The binder covers a broad patch on CutC, a PF03932 family protein from Bacilli. Helices rich in charged side chains form one side of this surface, and loops and short stretches of strand form the other.

Target sequence: MLEVIVQNPRDAYLAEKYGANRMEVVSAISEGGLTPSYGAIKEIVRASKLPAMMMIRPHSFSFVYDKAARIVMERDIELAKEVGVQGIVYGGITENGEIDQALLEKVIEWKGDLDLTFHRALEATKDIEASYQVLRTYGKDINQLLTSGGTANALDSLPRLKRWIQDSEAQPDSFQILVGSGVKPENIATFQATLNHSDYHVGSAAREANDFSKDILKEKIDILQQQINKD

Starting binder, a three-helix miniprotein of 81 residues: MRLSPRSRARYERYRERYERFPARRRALGLDDPADRVRFFLEQYQRVARALAGGNAGDPELQRDYAVFREALGDALAEARQ

Folding the sequences together gives this model.
Amino acid sequence: MLEVIVQNPRDAYLAEKYGANRMEVVSAISEGGLTPSYGAIKEIVRASKLPAMMMIRPHSFSFVYDKAARIVMERDIELAKEVGVQGIVYGGITENGEIDQALLEKVIEWKGDLDLTFHRALEATKDIEASYQVLRTYGKDINQLLTSGGTANALDSLPRLKRWIQDSEAQPDSFQILVGSGVKPENIATFQATLNHSDYHVGSAAREANDFSKDILKEKIDILQQQINKD
Amino acid sequence: MRLSPRSRARYERYRERYERFPARRRALGLDDPADRVRFFLEQYQRVARALAGGNAGDPELQRDYAVFREALGDALAEARQ
């Protein structure tokens, strides 16, 4: 399963045409990806048959959310339930650098039967292994964990990623690992030599010149998919 | 495709969930071939008007025009099936 970042209806059409499996829909990619506008998500789901995962991230200052931000997040999740997305993408931590369990439990309640990806906020916690174990206690309610394994480039965390993938395989009612950050056509074979994994997330590396202002390229999707689906 | 015993168990446990999202799209009419034709026709026509209205050299509109013309063609072919 190859997930690609999309920002508009043109991206959404090209992602489907070129053979990606899922879309992560964001706005404001220069800020790391925020909640898309209602208009943007509506147009994107009309432009593509691919499953869409809607970002729920009201600001980029941190992954700590105050009361006002949580009200916005609740409203955005209510809208996500009505627009035909497969799920939502969320991550939140406390001021002490721990998983915000109270907010996570609210998000699980608000999302209902939508899928949930917990994103790279995990990597902003003080103790990534302890935080990972906290997320596993919600393993029936979280569908995927999007993670680099703790490093800026996921290639530097292959041993940890391999352990977490093995944990997921050993506990089939828990979340799957979605490997992301630094995944690209030129290095996907190196990931697969260690991980032999099926679930990858790619941003600008799917695009011309690795540039979010350029189009998704079929050749880049083909290279990624060949390695992901290799026997 | 044959699934591993673990992958099959996961699929069977969560089959209702895996099937829910296509049903949700169908209930919203999102995968209707006629709606897809209308959508891409609207996008194509809007971009064509913007280009004719003095924006002919805008490279973003030129890309939109090319992509939505192709998307409309694909949607029309799909609707005939």

All structures and binding outcomes here are computed, and none has been tested by experiment.

The binder's first helix runs past target Lys49, Gln86 and Asp113, its second meets target Glu43, Arg46 and Ala47, and its third lies along target Arg10, Tyr13 and Lys17. Each design makes replacements in the current lead, initially the starting binder, and is compared with it.

## Design 1

Relative to the current lead, p.Gln43Arg is predicted to strongly disfavor complex formation. Binder Gln43, in the second helix, hydrogen-bonds to target Glu43. Arginine could in principle pair with that acid, yet the variant has no reliable bound structure. Its extra length, or a positive charge near target Arg46, may be the obstacle.

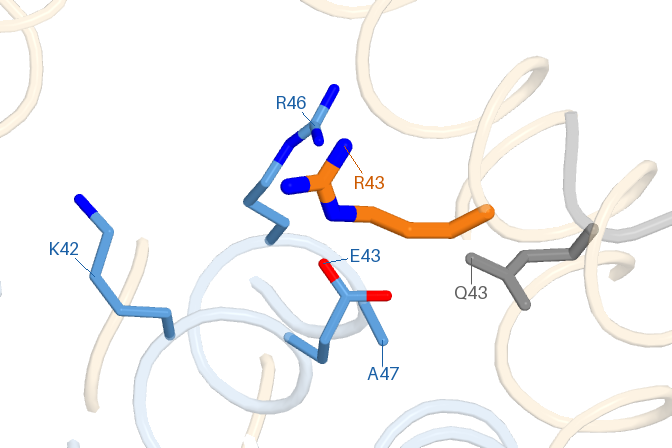
Binder p.Gln43Arg overlaid on the earlier pose near target Glu43 and Arg46, with the old side chain gray, the new one orange and target residues blue. The close-ups each come from a single predicted structure, whose polar contacts are dashed; a bond that most other predictions lack is treated as absent in the text.

## Design 2

For p.Gly73Asp, the prediction is better binding. Neither residue makes a lasting contact with the target, so the interface offers no direct explanation. Replacing a flexible glycine may steady the third helix. This design becomes the current lead.

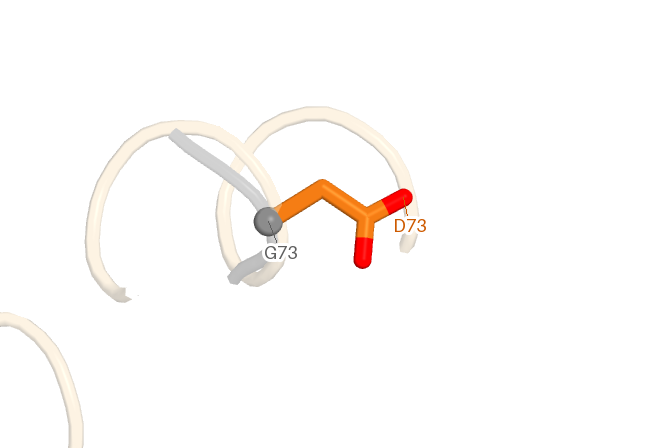
Binder p.Gly73Asp, with no target residue near enough to be drawn.

## Design 3

When p.Ala71Val is introduced, the modeled complex is much weaker. Binder Ala71, in the third helix, rests against target Tyr13, and with valine no dependable pose emerges. The fit probably leaves little room for a branched side chain, which is also less comfortable in a helix.

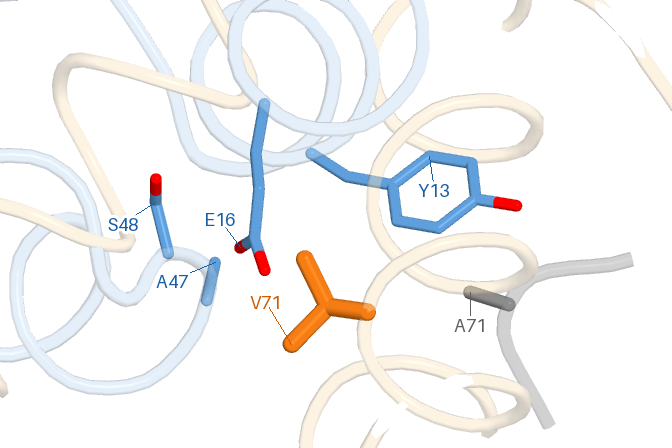
Binder p.Ala71Val overlaid on the earlier pose beside target Tyr13 and Ala47.

## Design 4

All told, the p.Leu28Ser/p.Asp64Ile variant is expected to bind far more weakly. Leucine in the first helix packs against target Val83, whereas serine only grazes that region. In the third helix, isoleucine still touches target Arg10 but cannot keep the aspartate's salt bridge. Either loss could be responsible, and new contacts elsewhere, including binder Arg6 with target Glu169, do not compensate.

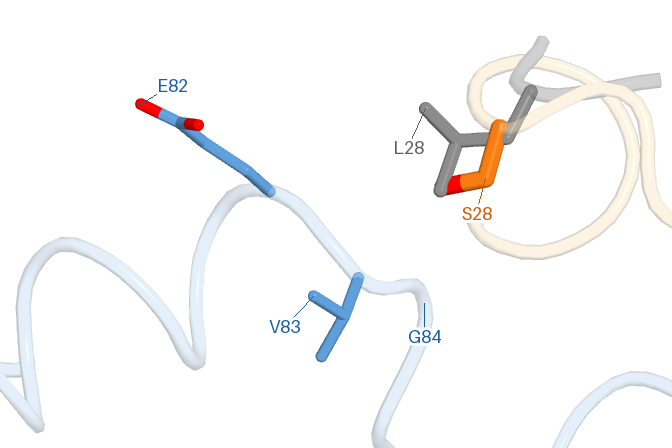
Binder p.Leu28Ser beside target Glu82, Val83 and Gly84.

## Design 5

The computed binding call for p.Arg25Ala/p.Arg36Phe is a large loss. Binder Arg25, in the first helix, donates hydrogen bonds to the backbone of target Val45 and Ser48. Binder Arg36, in the second, pairs with target Glu16 and lies against the like-charged Lys49. Neither new side chain can supply those polar bonds, and the variant has no convincing placement. The two effects cannot be separated.

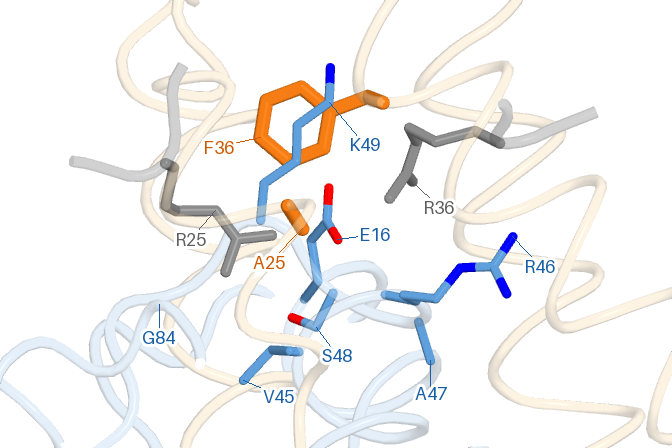
Binder p.Arg25Ala/p.Arg36Phe overlaid on the earlier pose near target Glu16, Val45, Ser48 and Lys49.

## Design 6

If p.Leu3Gln is introduced, predicted binding stays about the same. Neither side chain in the binder's N-terminal loop engages the target steadily, which probably explains the tolerance. The current lead stands.

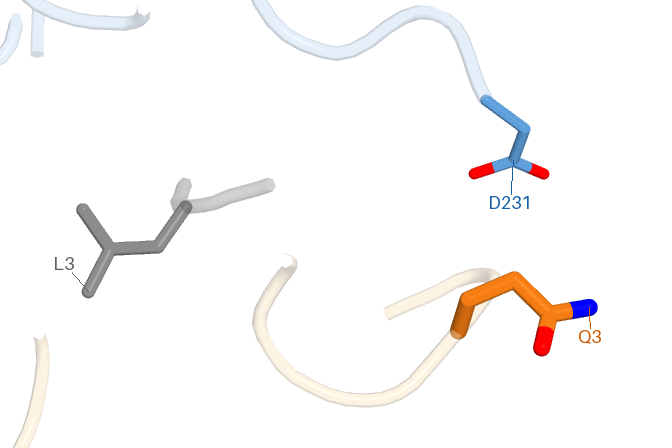
Binder p.Leu3Gln near target Asp231, with the old binder overlaid on the new pose.

## Design 7

Compared with the current lead, p.Phe21Met/p.Pro22Arg seems to favor complex formation in the model. In the first helix, phenylalanine touches target Leu50, Pro51, Val85 and Gln86, while methionine keeps only Pro51 and Gln86. Proline has no stable partner, but arginine hydrogen-bonds to the backbone of target Lys49. Binder Arg6 also gains a salt bridge to target Glu169.

The new bonds, along with removal of a helix-straining proline, may outweigh the reduced packing, though neither replacement can be credited alone. Both pass into the current lead.

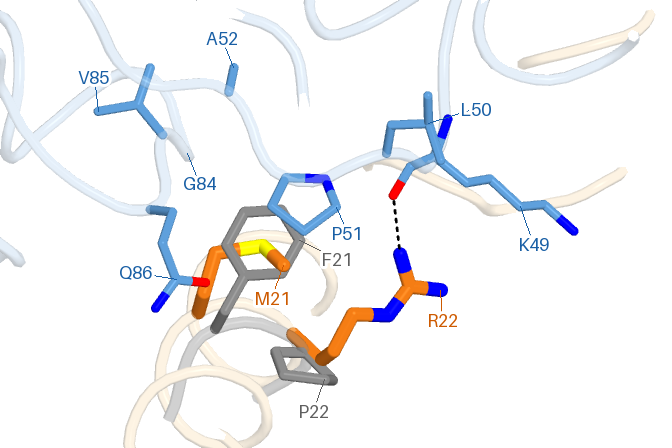
Binder p.Phe21Met/p.Pro22Arg beside target Lys49, Pro51 and Gln86.

## Design 8

For p.Arg13Ile/p.Asp35Gln, the modeled verdict is better binding. Arginine in the first helix hydrogen-bonds to the backbone of target Pro172, which isoleucine merely brushes. Glutamine in the second helix gives up the aspartate's salt bridge to target Arg46.

Both sites thus lose a bond, but binder Glu42 now pairs with target Arg46, and binder Arg25 packs against target Lys49. This rearrangement may underlie the gain. The design becomes the current lead.

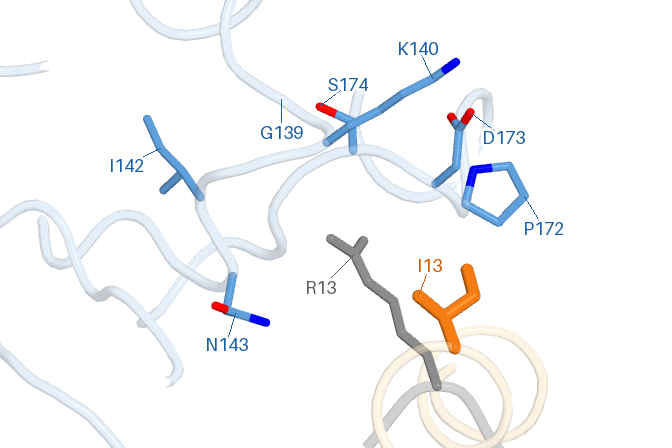
Binder p.Arg13Ile near target Asn143, Pro172 and Asp173.

## Design 9

With p.Ala9Arg/p.Ile13Arg in place, the predicted complex is about as tight as before. Binder Arg9, in the first helix, just reaches target Pro172, where alanine had no regular contact. Binder Arg13 regains its backbone hydrogen bond to that proline and touches target Asp173. Water may compete well for such peripheral contacts. Neither replacement is kept.

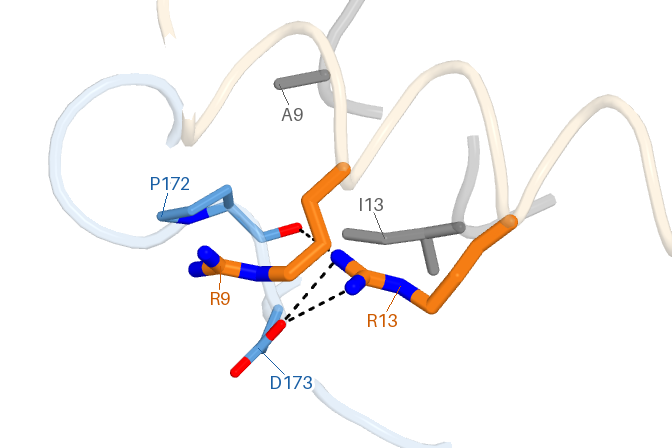
Binder p.Ala9Arg/p.Ile13Arg beside target Pro172 and Asp173.

## Design 10

Overall, the p.Met21Ile/p.Glu70Asp variant is predicted to bind more weakly. Isoleucine retains the methionine's contact with target Gln86 but loses Pro51. In the third helix, aspartate loses the glutamate's salt bridge to target Lys17 and only skims Tyr13. Both replacements preserve chemical character while shortening reach, and either could account for the decline.

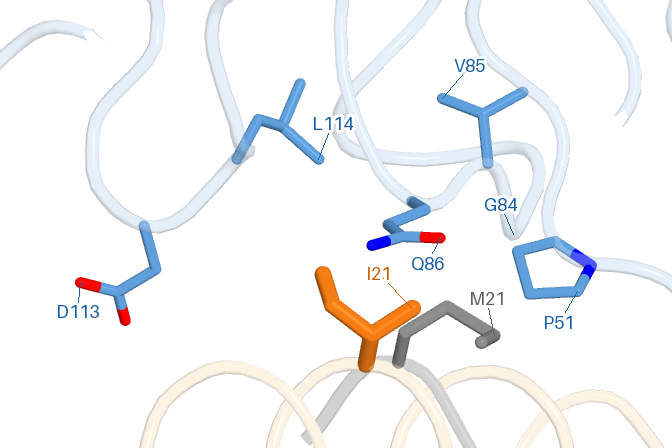
Binder p.Met21Ile near target Pro51 and Gln86.

## Design 11

The predicted call for p.Ser4Asp/p.Arg25Ala is a severe loss of binding. Binder Ser4 sits in a loop with no persistent target contact. Binder Arg25 bonds to the backbone of target Val45 and Ser48 and packs against Lys49 and Gly84. The variant's position on the target is uncertain. Removal of arginine is the likelier cause, although the added acid may contribute.

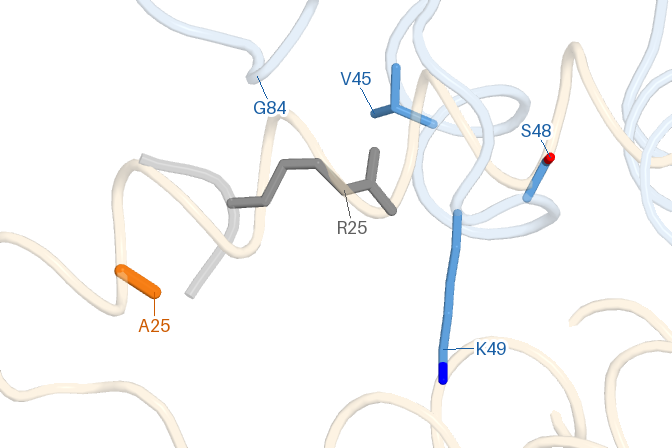
Binder p.Arg25Ala overlaid on the earlier pose beside target Val45, Ser48, Lys49 and Gly84.

## Design 12

If the binder takes p.Ile13Arg/p.Ala56Gly, binding is expected to change little. Arginine again engages target Pro172 and Asp173, and binder Arg6 and Arg10 also reach Pro172. Binder position 56, in a loop, stays clear of the target with either residue. The extra contacts bring no evident benefit, and the current lead remains.

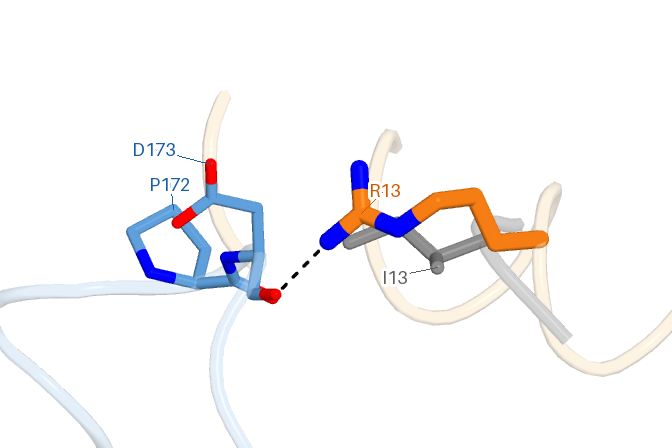
Binder p.Ile13Arg next to target Pro172 and Asp173.

## Design 13

Against the current lead, p.Ile13Arg/p.Gly57Asn appears to leave modeled complex formation essentially unaffected. The same contacts form around target Pro172, and neither glycine nor asparagine in the binder's loop finds a steady partner. Binder Asp64 loses packing against target Arg10, without apparent net cost. These replacements are set aside.

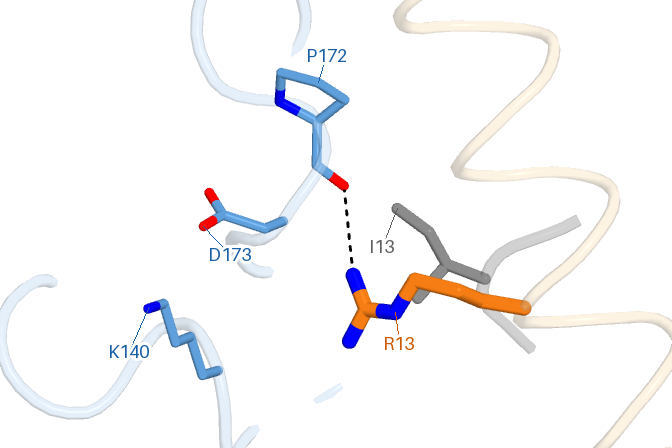
Binder p.Ile13Arg near target Lys140, Pro172 and Asp173.

## Design 14

For p.Ile13Arg alone, the computed call is no real difference. Arginine trades isoleucine's glancing contact for a backbone hydrogen bond to target Pro172 and packing against Asp173. Because this reverses half of Design 8 at no clear cost, that earlier gain probably owes more to p.Asp35Gln. The current lead keeps isoleucine.

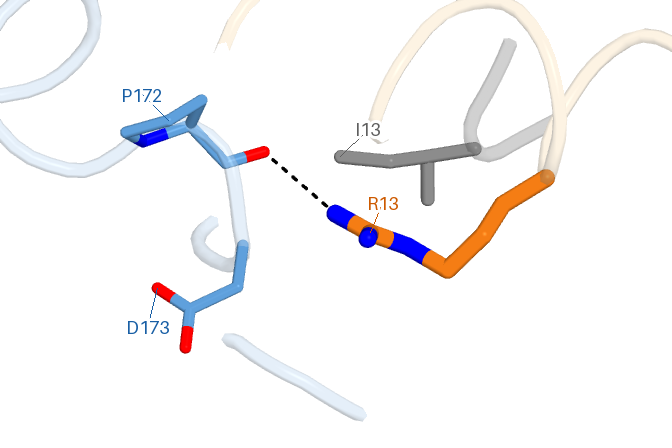
Binder p.Ile13Arg alongside target Pro172 and Asp173.

## Design 15

When p.Ile13Arg/p.Gln62Lys is introduced, predicted affinity holds roughly level. Arginine repeats its contacts with target Pro172 and Asp173, and binder Arg6 touches Pro172. Position 62 in the binder's third helix has no consistent partner as glutamine or lysine, so the added charge probably matters little. The current lead is unchanged.

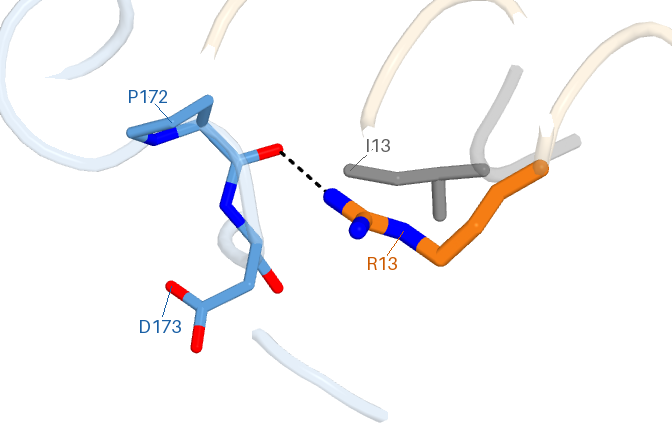
Binder p.Ile13Arg shown with target Pro172 and Asp173.

## Design 16

Taken together, p.Arg25Leu/p.Ala71Ile gives a variant predicted to bind much more weakly. Leucine cannot reproduce arginine's hydrogen bonds to the backbone of target Val45 and Ser48, and isoleucine puts a branched group where alanine meets target Tyr13. No trustworthy pose results. Either replacement might suffice, given the earlier losses involving both positions.

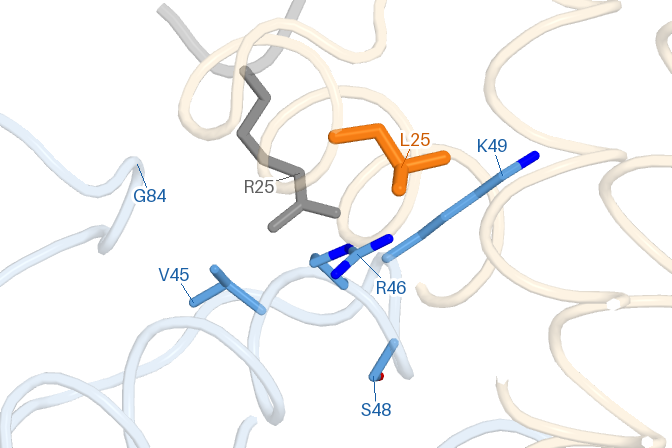
Binder p.Arg25Leu overlaid on the earlier pose near target Val45, Ser48 and Lys49.

## What the target asks of a binder

Design 8 is the best overall, with a confidently modeled interface and far better predicted binding than the starting binder. It carries p.Arg13Ile/p.Phe21Met/p.Pro22Arg/p.Asp35Gln/p.Gly73Asp.

Final sequence: MRLSPRSRARYEIYRERYERMRARRRALGLDDPAQRVRFFLEQYQRVARALAGGNAGDPELQRDYAVFREALDDALAEARQ

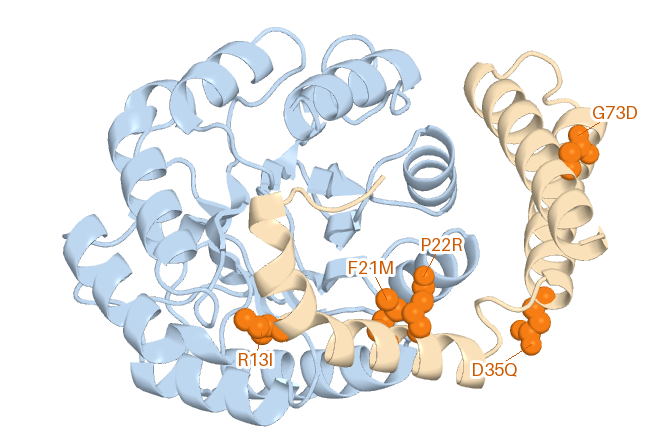
The whole final complex, with the target pale blue, the binder pale orange and side chains that differ from the start as orange spheres.

In the binder's first helix, the predictions favor long hydrogen-bond donors for the target backbone between Val45 and Lys49, supplied by Arg22 and Arg25. Beside them, binder Met21 and Leu28 provide nonpolar packing against target Pro51 and Val83. This evidence comes from paired replacements, though every design lacking Arg25 fares far worse.

In the second helix, they favor binder Gln43 over arginine, and Gln35 with Glu42 serving target Arg46. Binder Phe39 and Phe40, never varied, cover target Ala47.

In the third helix, they favor acids that reach the target's bases: binder Glu60 and Asp64 for target Arg10, and binder Glu70 and Asp74 for target Lys17. A small residue suits binder position 71 against target Tyr13, and aspartate is preferred to glycine at binder position 73.

Extra contacts around target Pro172 offer little predicted return. The models argue chiefly against crowding target Tyr13, placing arginine at binder position 43, and removing or shortening the side chains that reach the target's backbone and positive charges.